# Redesigning a minibinder for an L,D-TPase catalytic domain-containing protein

Target sequence: MRFRNALLLCSLAATVFIAGCSQTTSTAGSAPEGQKVATNQIFTSNYGAVEDHGYPLPAIPINRLDQRFHRQIVNYDTRERPGTIVVNTPNRFLYYVLPGGKAVRYGIGVGKAGFAWEGEAYVAWKQEWPTWHPPKEMAERKPEVAKYVEEGMGPGITNPLGARALYLFNEEGRDTLFRLHGTPEWSSIGTAASSGCIRLMNQDIIDLYSRVRPGRNARVVVQQ

Starting binder: MTKKEILEILKNLIEDKGAEEEHPYEFKDIRKKMKEELGLDPNLSPEEAMKEVEKLLKKEEKKQ

Structure prediction before any mutation:
Amino acid sequence: MRFRNALLLCSLAATVFIAGCSQTTSTAGSAPEGQKVATNQIFTSNYGAVEDHGYPLPAIPINRLDQRFHRQIVNYDTRERPGTIVVNTPNRFLYYVLPGGKAVRYGIGVGKAGFAWEGEAYVAWKQEWPTWHPPKEMAERKPEVAKYVEEGMGPGITNPLGARALYLFNEEGRDTLFRLHGTPEWSSIGTAASSGCIRLMNQDIIDLYSRVRPGRNARVVVQQ
Amino acid sequence: MTKKEILEILKNLIEDKGAEEEHPYEFKDIRKKMKEELGLDPNLSPEEAMKEVEKLLKKEEKKQ
């Protein structure tokens, strides 16, 4: 029925029979008799191990990540049309806008490049299991990746781009160098990572990827 | 994406020398895949690819 009905009922007084159970509180958020009000559909159970294109993705120890970064459907008041991706780097969220004032919200990690740009773009290209070419400047600081600059690091569960990449172009049709991509490093979600652009857990980028058809209608807005 | 859209993206990637300088190998791989999608020789030089792209764009515009 209604989940907001009054727990006034007494969990409060429990220990105390003292105050009696008539305690009414105008404060929300009390922890009544274990009842939980769920306002969003949360996909916490969707982070198990999965085989994708022959690559074994390990389960994510998702309960070690704050639940606000688990994929979930939220109320989302926006002027953007359904199918638009909104990247909110300050709060470490990415929204895929749905009809009816809803969005799918994903937790993200944001690297230095992800803070350097804001604006409007579209997904011009997408790739499953991309090859990773570190930037030349990274190889100068991290000699251990220098061998990947020309040949690239092939697809795999340790590849920093993870299982998917989405490539963002501006309205002039030029590459923004901004990427939405996977990561093997689930613990970097919700953080300001030191490199890269916008990372999602692999199970999340696979879901987002399946929703996106490249082209000018695949609008992306990056907010700082 | 339509063939015309892929052609326009490839044209812009060939012309964008700033991205080429910072990420030369990533864009080489992306351009190679786009050439394959268009049925072009993936090993065409940028100049050769541009000539083919412009030719194909004219052909696509005439279909309108």

Nothing here was measured in a laboratory: all structures and binding effects are computational predictions.

## Step 1: Y25->R and F27->Y

Is the variant with Y25->R and F27->Y worth pursuing for binding? No, it is predicted to bind far worse, so the starting binder remains the parent sequence.

Both positions lie in the binder's third helix. Y25 rests against target H133, V149 and E150 and hydrogen-bonds to E150, while F27 touches target D175 and L177. The variant has no reliable placement on the target, so its contacts cannot be read. Arginine's long, charged side chain may fit poorly, but this step alone cannot separate the changes.

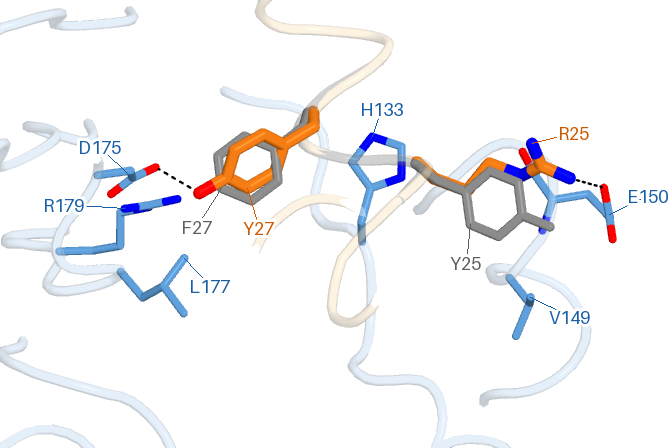
Y25->R and F27->Y near target H133, V149, E150, D175 and L177, with old side chains in gray, new ones in orange and target residues in blue. Dashes in these pictures mark polar contacts in a single prediction; only those that persist from model to model count as bonds in the text.

## Step 2: D16->Y

Does D16->Y favour or disfavour binding to the target? It disfavours predicted binding and is not kept.

D16, in a binder loop, forms a salt bridge with target R174. With tyrosine there, the modelled binding position becomes uncertain. A bulky aromatic ring may be hard to accommodate against this polar target loop.

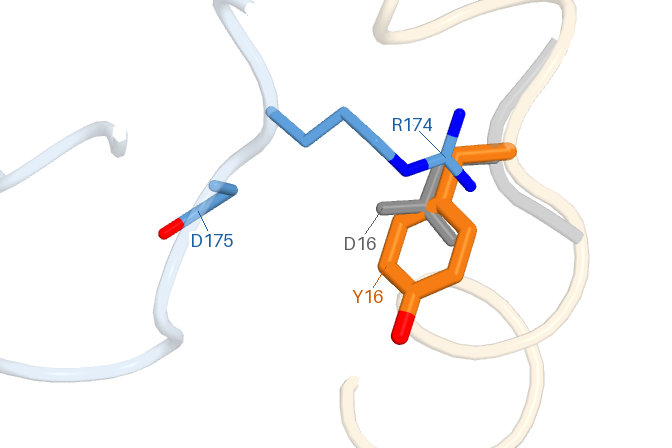
D16->Y near target R174 and D175, with the variant laid onto the parent sequence's pose.

## Step 3: E22->H and E26->G

Is the variant with E22->H and E26->G worth synthesizing for tighter binding? Probably not; predicted binding looks unchanged, and the parent sequence stays.

In the binder's second helix, E22 grazes target L177, and histidine grazes target E137 instead. In the third helix, E26 touches target H133 and forms a salt bridge with R179, whereas glycine only brushes T131 and H133. Binder D16 also loses its salt bridge and Y25 its contacts with target H133 and V149, while binder I30 gains target W125. That so much can go at little predicted cost suggests neither salt bridge is essential.

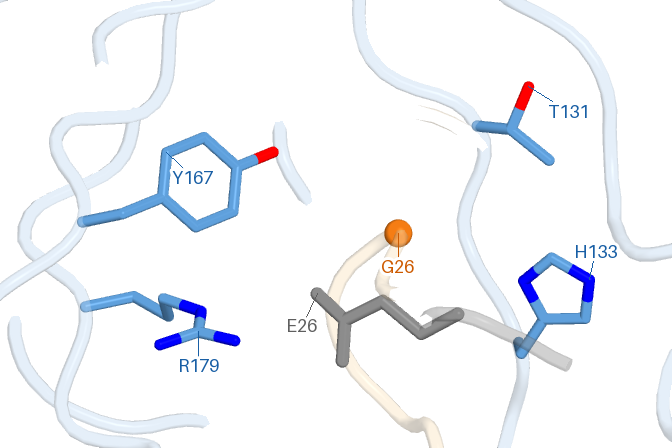
E26->G with target T131, H133, Y167 and R179.

## Step 4: D16->Q

Weaker or stronger: the binder with D16->Q? Neither; it is predicted to bind about as well, and the change is not adopted.

Glutamine gives up the salt bridge but still touches target R174, and it adds a hydrogen bond to the backbone of target D175. Binder A19 also meets target L177. One polar interaction seems to replace another, so tyrosine's trouble in step 2 was probably its size or shape more than the missing charge.

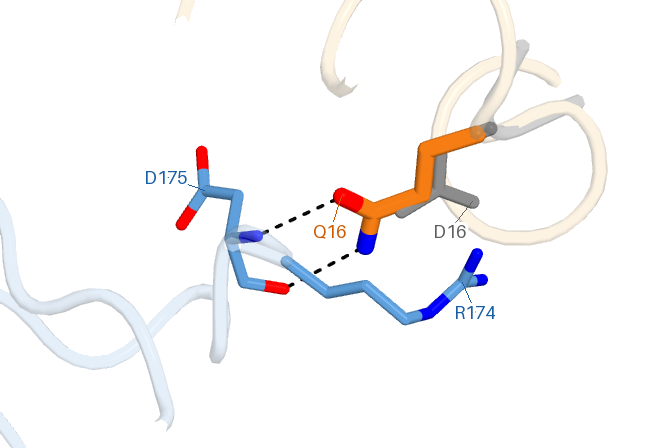
D16->Q beside target R174 and D175.

## Step 5: K33->Q

Is the K33->Q variant a stronger binder than the parent sequence? No, the two are about equivalent in prediction, so lysine stays.

K33, in the binder's third helix, lies against target Q127. Glutamine hydrogen-bonds to both Q127 and W125 of the target and rests on W125. Such bonds can gain little when they merely replace bonds to water, which may be the case here.

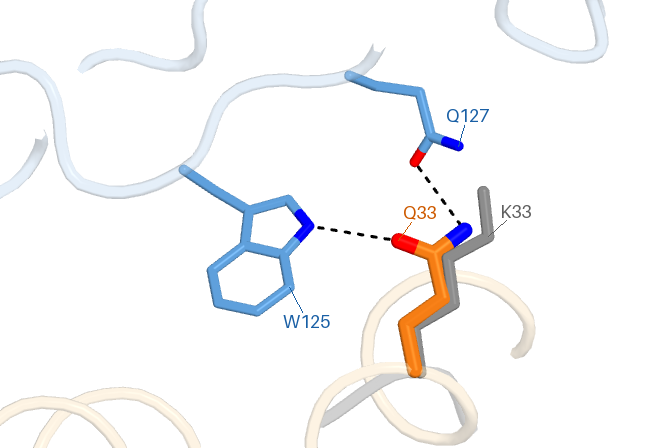
K33->Q beside target W125 and Q127.

## Step 6: I9->A and N12->F

Is the variant with I9->A and N12->F worth pursuing? No, its predicted binding is much weaker, and both changes are dropped.

In the binder's first helix, I9 covers target A124 and F169, and N12 hydrogen-bonds to the backbone of target G173. The variant finds no dependable binding position. Alanine removes most of a hydrophobic side chain, and phenylalanine puts a large ring in place of a hydrogen-bonding amide. Either could be responsible.

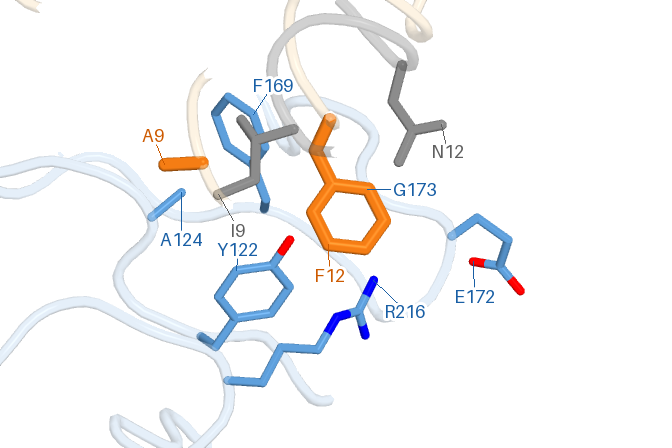
I9->A and N12->F near target A124, F169 and G173.

## Step 7: P24->A and I30->N

Do P24->A and I30->N together favour or disfavour binding? They disfavour it in the prediction, and the parent sequence stands.

Both sit in the binder's third helix. P24 has no consistent contact with the target, while I30 leans on target Y167. How the variant docks is unclear. Polar asparagine may be a poor partner for that aromatic ring, though losing proline's rigidity could also matter.

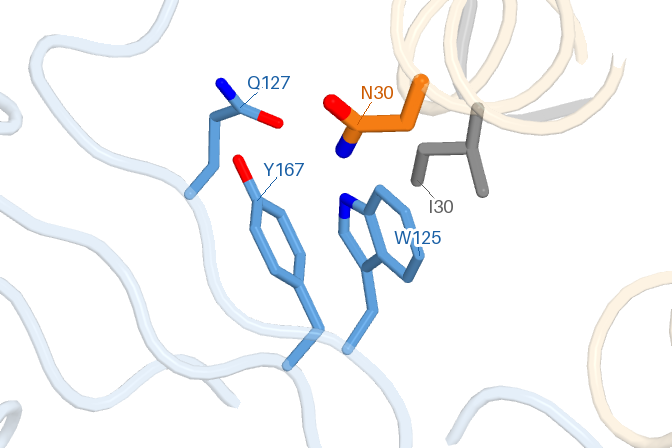
I30->N near target W125, Q127 and Y167.

## Step 8: F27->Y

Is the F27->Y variant worth synthesizing if the goal is tighter binding? Probably not; computed binding is about the same, and the change is left out.

Tyrosine keeps phenylalanine's contacts with target D175 and L177, and its hydroxyl can account for a new hydrogen bond to D175. Since this change is tolerated alone, the loss in step 1 probably comes from Y25->R, by itself or in combination.

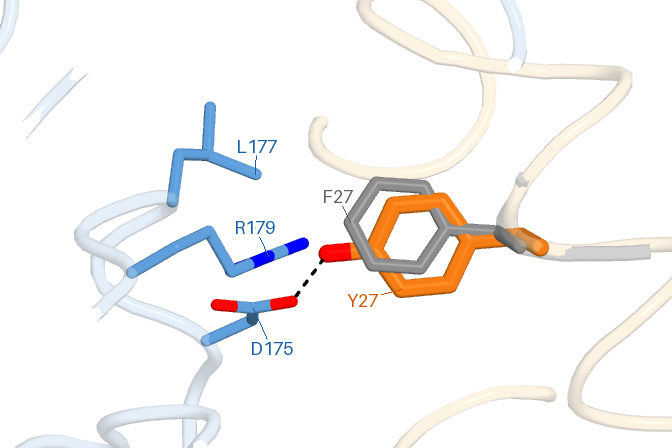
F27->Y with target D175, L177 and R179.

## Step 9: H23->E and P24->M

Weaker or stronger: the binder with H23->E and P24->M? Weaker, by prediction, so neither change is carried forward.

H23, in the binder loop just before the third helix, touches target L177. The variant cannot be placed with confidence. Glutamate brings a negative charge into the neighbourhood of target D175, and methionine removes a proline that may help shape the start of the helix. Both explanations remain open.

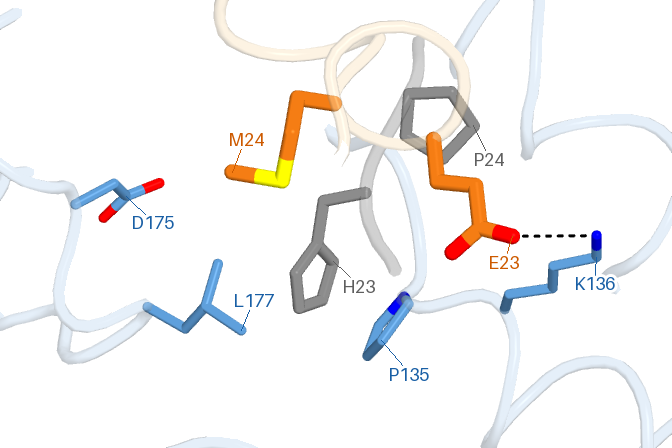
H23->E and P24->M near target P135, K136, D175 and L177.

## Step 10: I9->K

Is the I9->K variant a stronger binder than the parent sequence? No, it is predicted to be far weaker and is set aside.

Isoleucine's contact with target A124 and F169 gives way to an unresolved binding position. Burying a charged lysine against this nonpolar patch is probably costly. Together with step 6, this single change suggests that binder position 9 needs a substantial hydrophobic side chain.

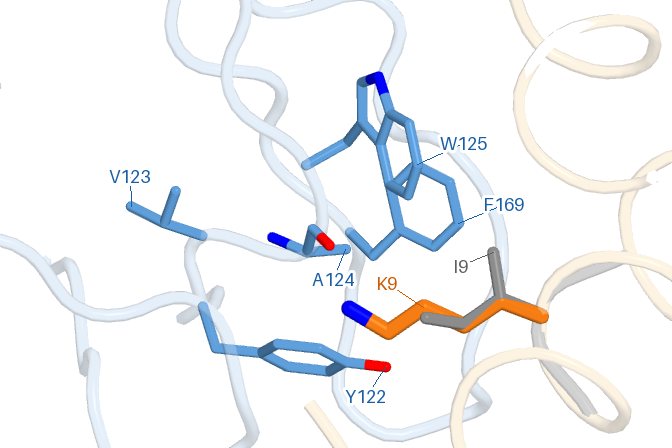
I9->K near target A124, W125 and F169, with the variant laid onto the parent sequence's pose.

## Step 11: D16->Y and E26->D

Is the variant with D16->Y and E26->D worth pursuing for binding? No, it is expected to bind worse, and the parent sequence is retained.

The changes affect the binder's salt bridges to target R174 and R179, and no trustworthy arrangement emerges. Aspartate keeps E26's charge but has a shorter reach. D16->Y already lowers predicted binding alone, so this step says little about E26->D.

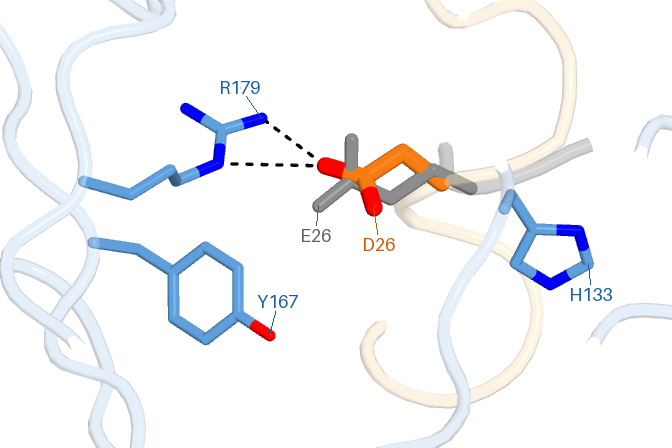
E26->D near target H133, Y167 and R179.

## Step 12: E22->R and F27->N

Do E22->R and F27->N together favour or disfavour binding? They favour predicted binding, and this variant becomes the parent sequence.

Binder E22 only grazes target L177, but arginine settles against it. Meanwhile, asparagine at 27 gives up phenylalanine's contacts with target D175 and L177. Arginine's long chain may take over the covering of L177, and its charge may suit nearby D175, although no salt bridge appears. Neither change is tested alone, so they share the credit.

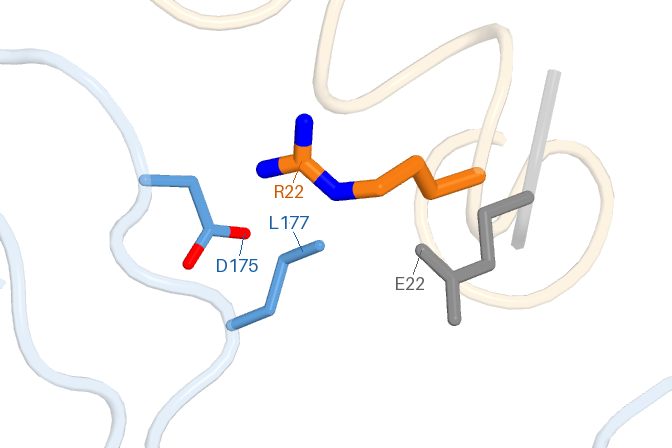
E22->R with target D175 and L177.

## Step 13: H23->N and D29->Y

Is the variant with H23->N and D29->Y worth synthesizing for tighter binding? Yes, likely so: predicted binding improves greatly, and it is the new parent sequence.

Binder position 23 trades its contact with target L177 for one with P135 and a hydrogen bond to the backbone of H133. In the third helix, D29 by now only skims target T131 and H133. Tyrosine lies against both, reaches W125 and hydrogen-bonds to the backbone of T131. Binder K33 shifts from target Q127 to W125, which binder M1 leaves.

The pair seems to grip the target's 131–135 loop, combining a broad aromatic contact with hydrogen bonds to its main chain.

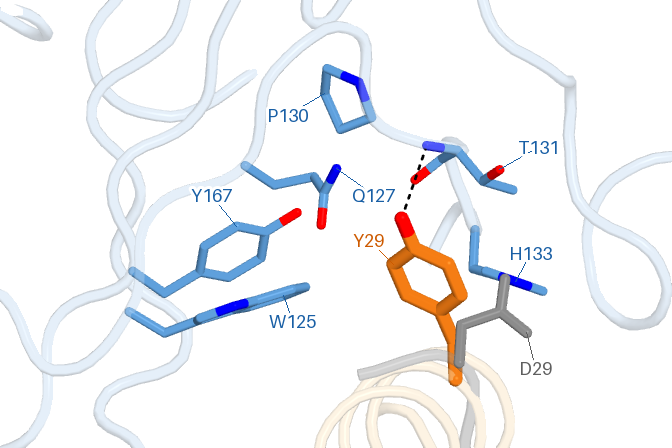
D29->Y with target W125, T131 and H133.

## Step 14: N23->E and I30->L

Weaker or stronger: the binder with N23->E and I30->L? Much weaker in the prediction, so the parent sequence holds.

Binder N23 bonds to the target's H133 backbone, and I30 now contacts both W125 and Y167 of the target. The variant has no well-defined docking position. Glutamate cannot donate a hydrogen bond as asparagine can, and leucine branches differently from isoleucine. Both positions also figure in earlier unfavourable pairs, but neither is isolated.

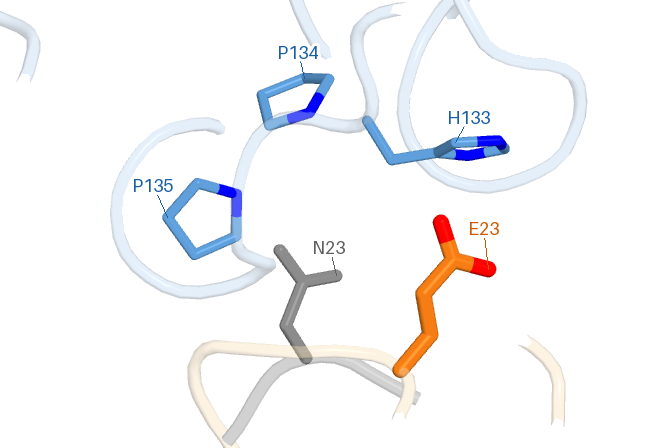
N23->E near target H133, P134 and P135, with the variant laid onto the parent sequence's pose.

## Step 15: R22->Q and Y29->D

Is the variant with R22->Q and Y29->D a stronger binder than the parent sequence? No, it is predicted to be far weaker, and both changes are discarded.

Glutamine at binder position 22 still touches target L177. Aspartate at 29 contacts and hydrogen-bonds to target H133 but loses W125 and T131. Binder M1 regains target W125, and K33 regains Q127. The contacts point to the missing tyrosine as the main cause, though losing arginine's charge may contribute.

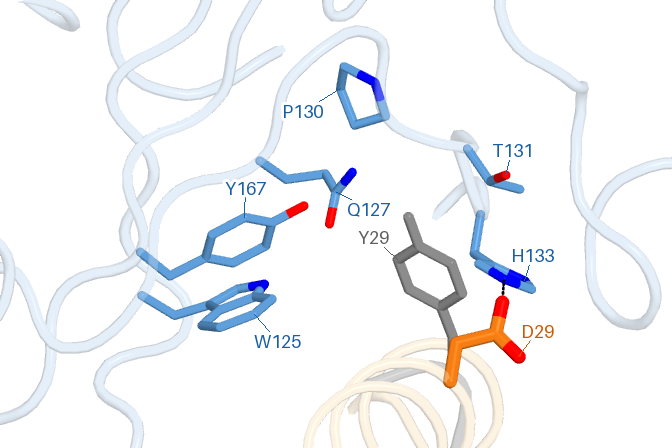
Y29->D with target W125, T131 and H133.

## Step 16: Y25->G

Is the Y25->G variant worth pursuing for binding? Yes, it is predicted to bind better, and the change is kept.

Tyrosine rests against target H133, V149 and E150, which glycine hardly reaches. Elsewhere, binder E5 gains a salt bridge with target R213, and the backbone of binder R22 hydrogen-bonds to that of target K136. Removing the ring may let the binder settle into a better fit. That reading also suits step 1, where arginine keeps the position bulky.

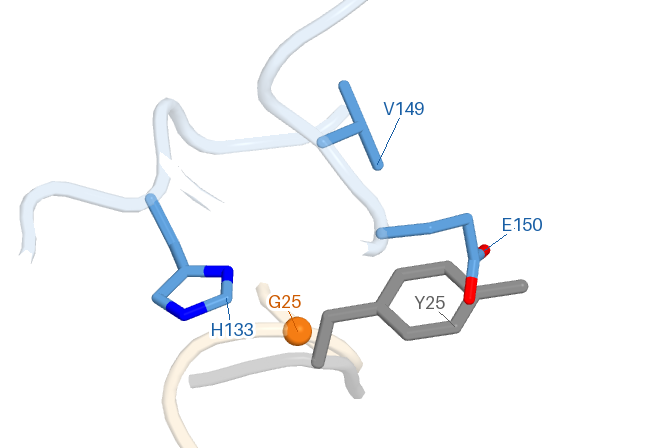
Y25->G with target H133, V149 and E150.

## What the target wants from a binder

The best design carries E22->R, H23->N, Y25->G, F27->N and D29->Y. It has a confidently modelled interface and is predicted to bind far better than the starting binder.

Final binder: MTKKEILEILKNLIEDKGAEERNPGENKYIRKKMKEELGLDPNLSPEEAMKEVEKLLKKEEKKQ

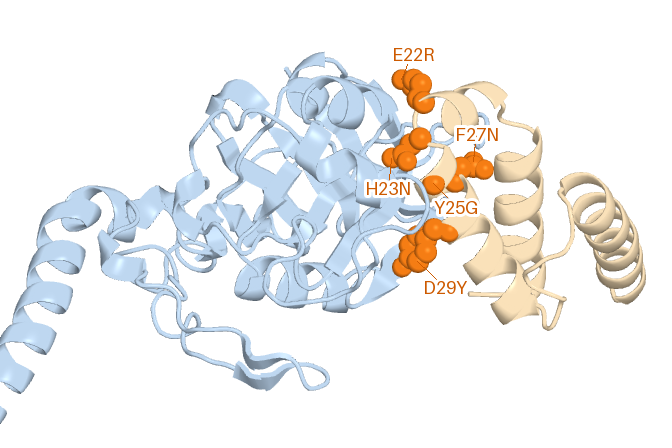
The whole final complex, with the target in pale blue, the binder in pale orange and the side chains that differ from the start as orange spheres.

The predictions favour hydrophobic cover for the target's aromatic residues. Binder I9 and L13 meet target F169, while Y29, I30, K33 and M34 gather around target W125, with I30 also on Y167. Isoleucine at 9 has the most direct support, and tyrosine at 29 is backed by two paired changes.

Along the target's loops, the predictions favour partners for the backbone: binder N12 for target G173, N23 for H133, Y29 for T131, and aspartate or glutamine at 16 for D175. Arginine at 22, against target L177, is favoured together with asparagine at 27. Glycine is preferred to tyrosine at 25, while extra side-chain hydrogen bonds at 27 and 33 bring no clear predicted gain.

The predictions argue against lysine at binder position 9, tyrosine at 16 and probably arginine at 25. Glutamate at 23 and replacements of N12, P24 or I30 also call for caution, though that evidence comes only from paired changes.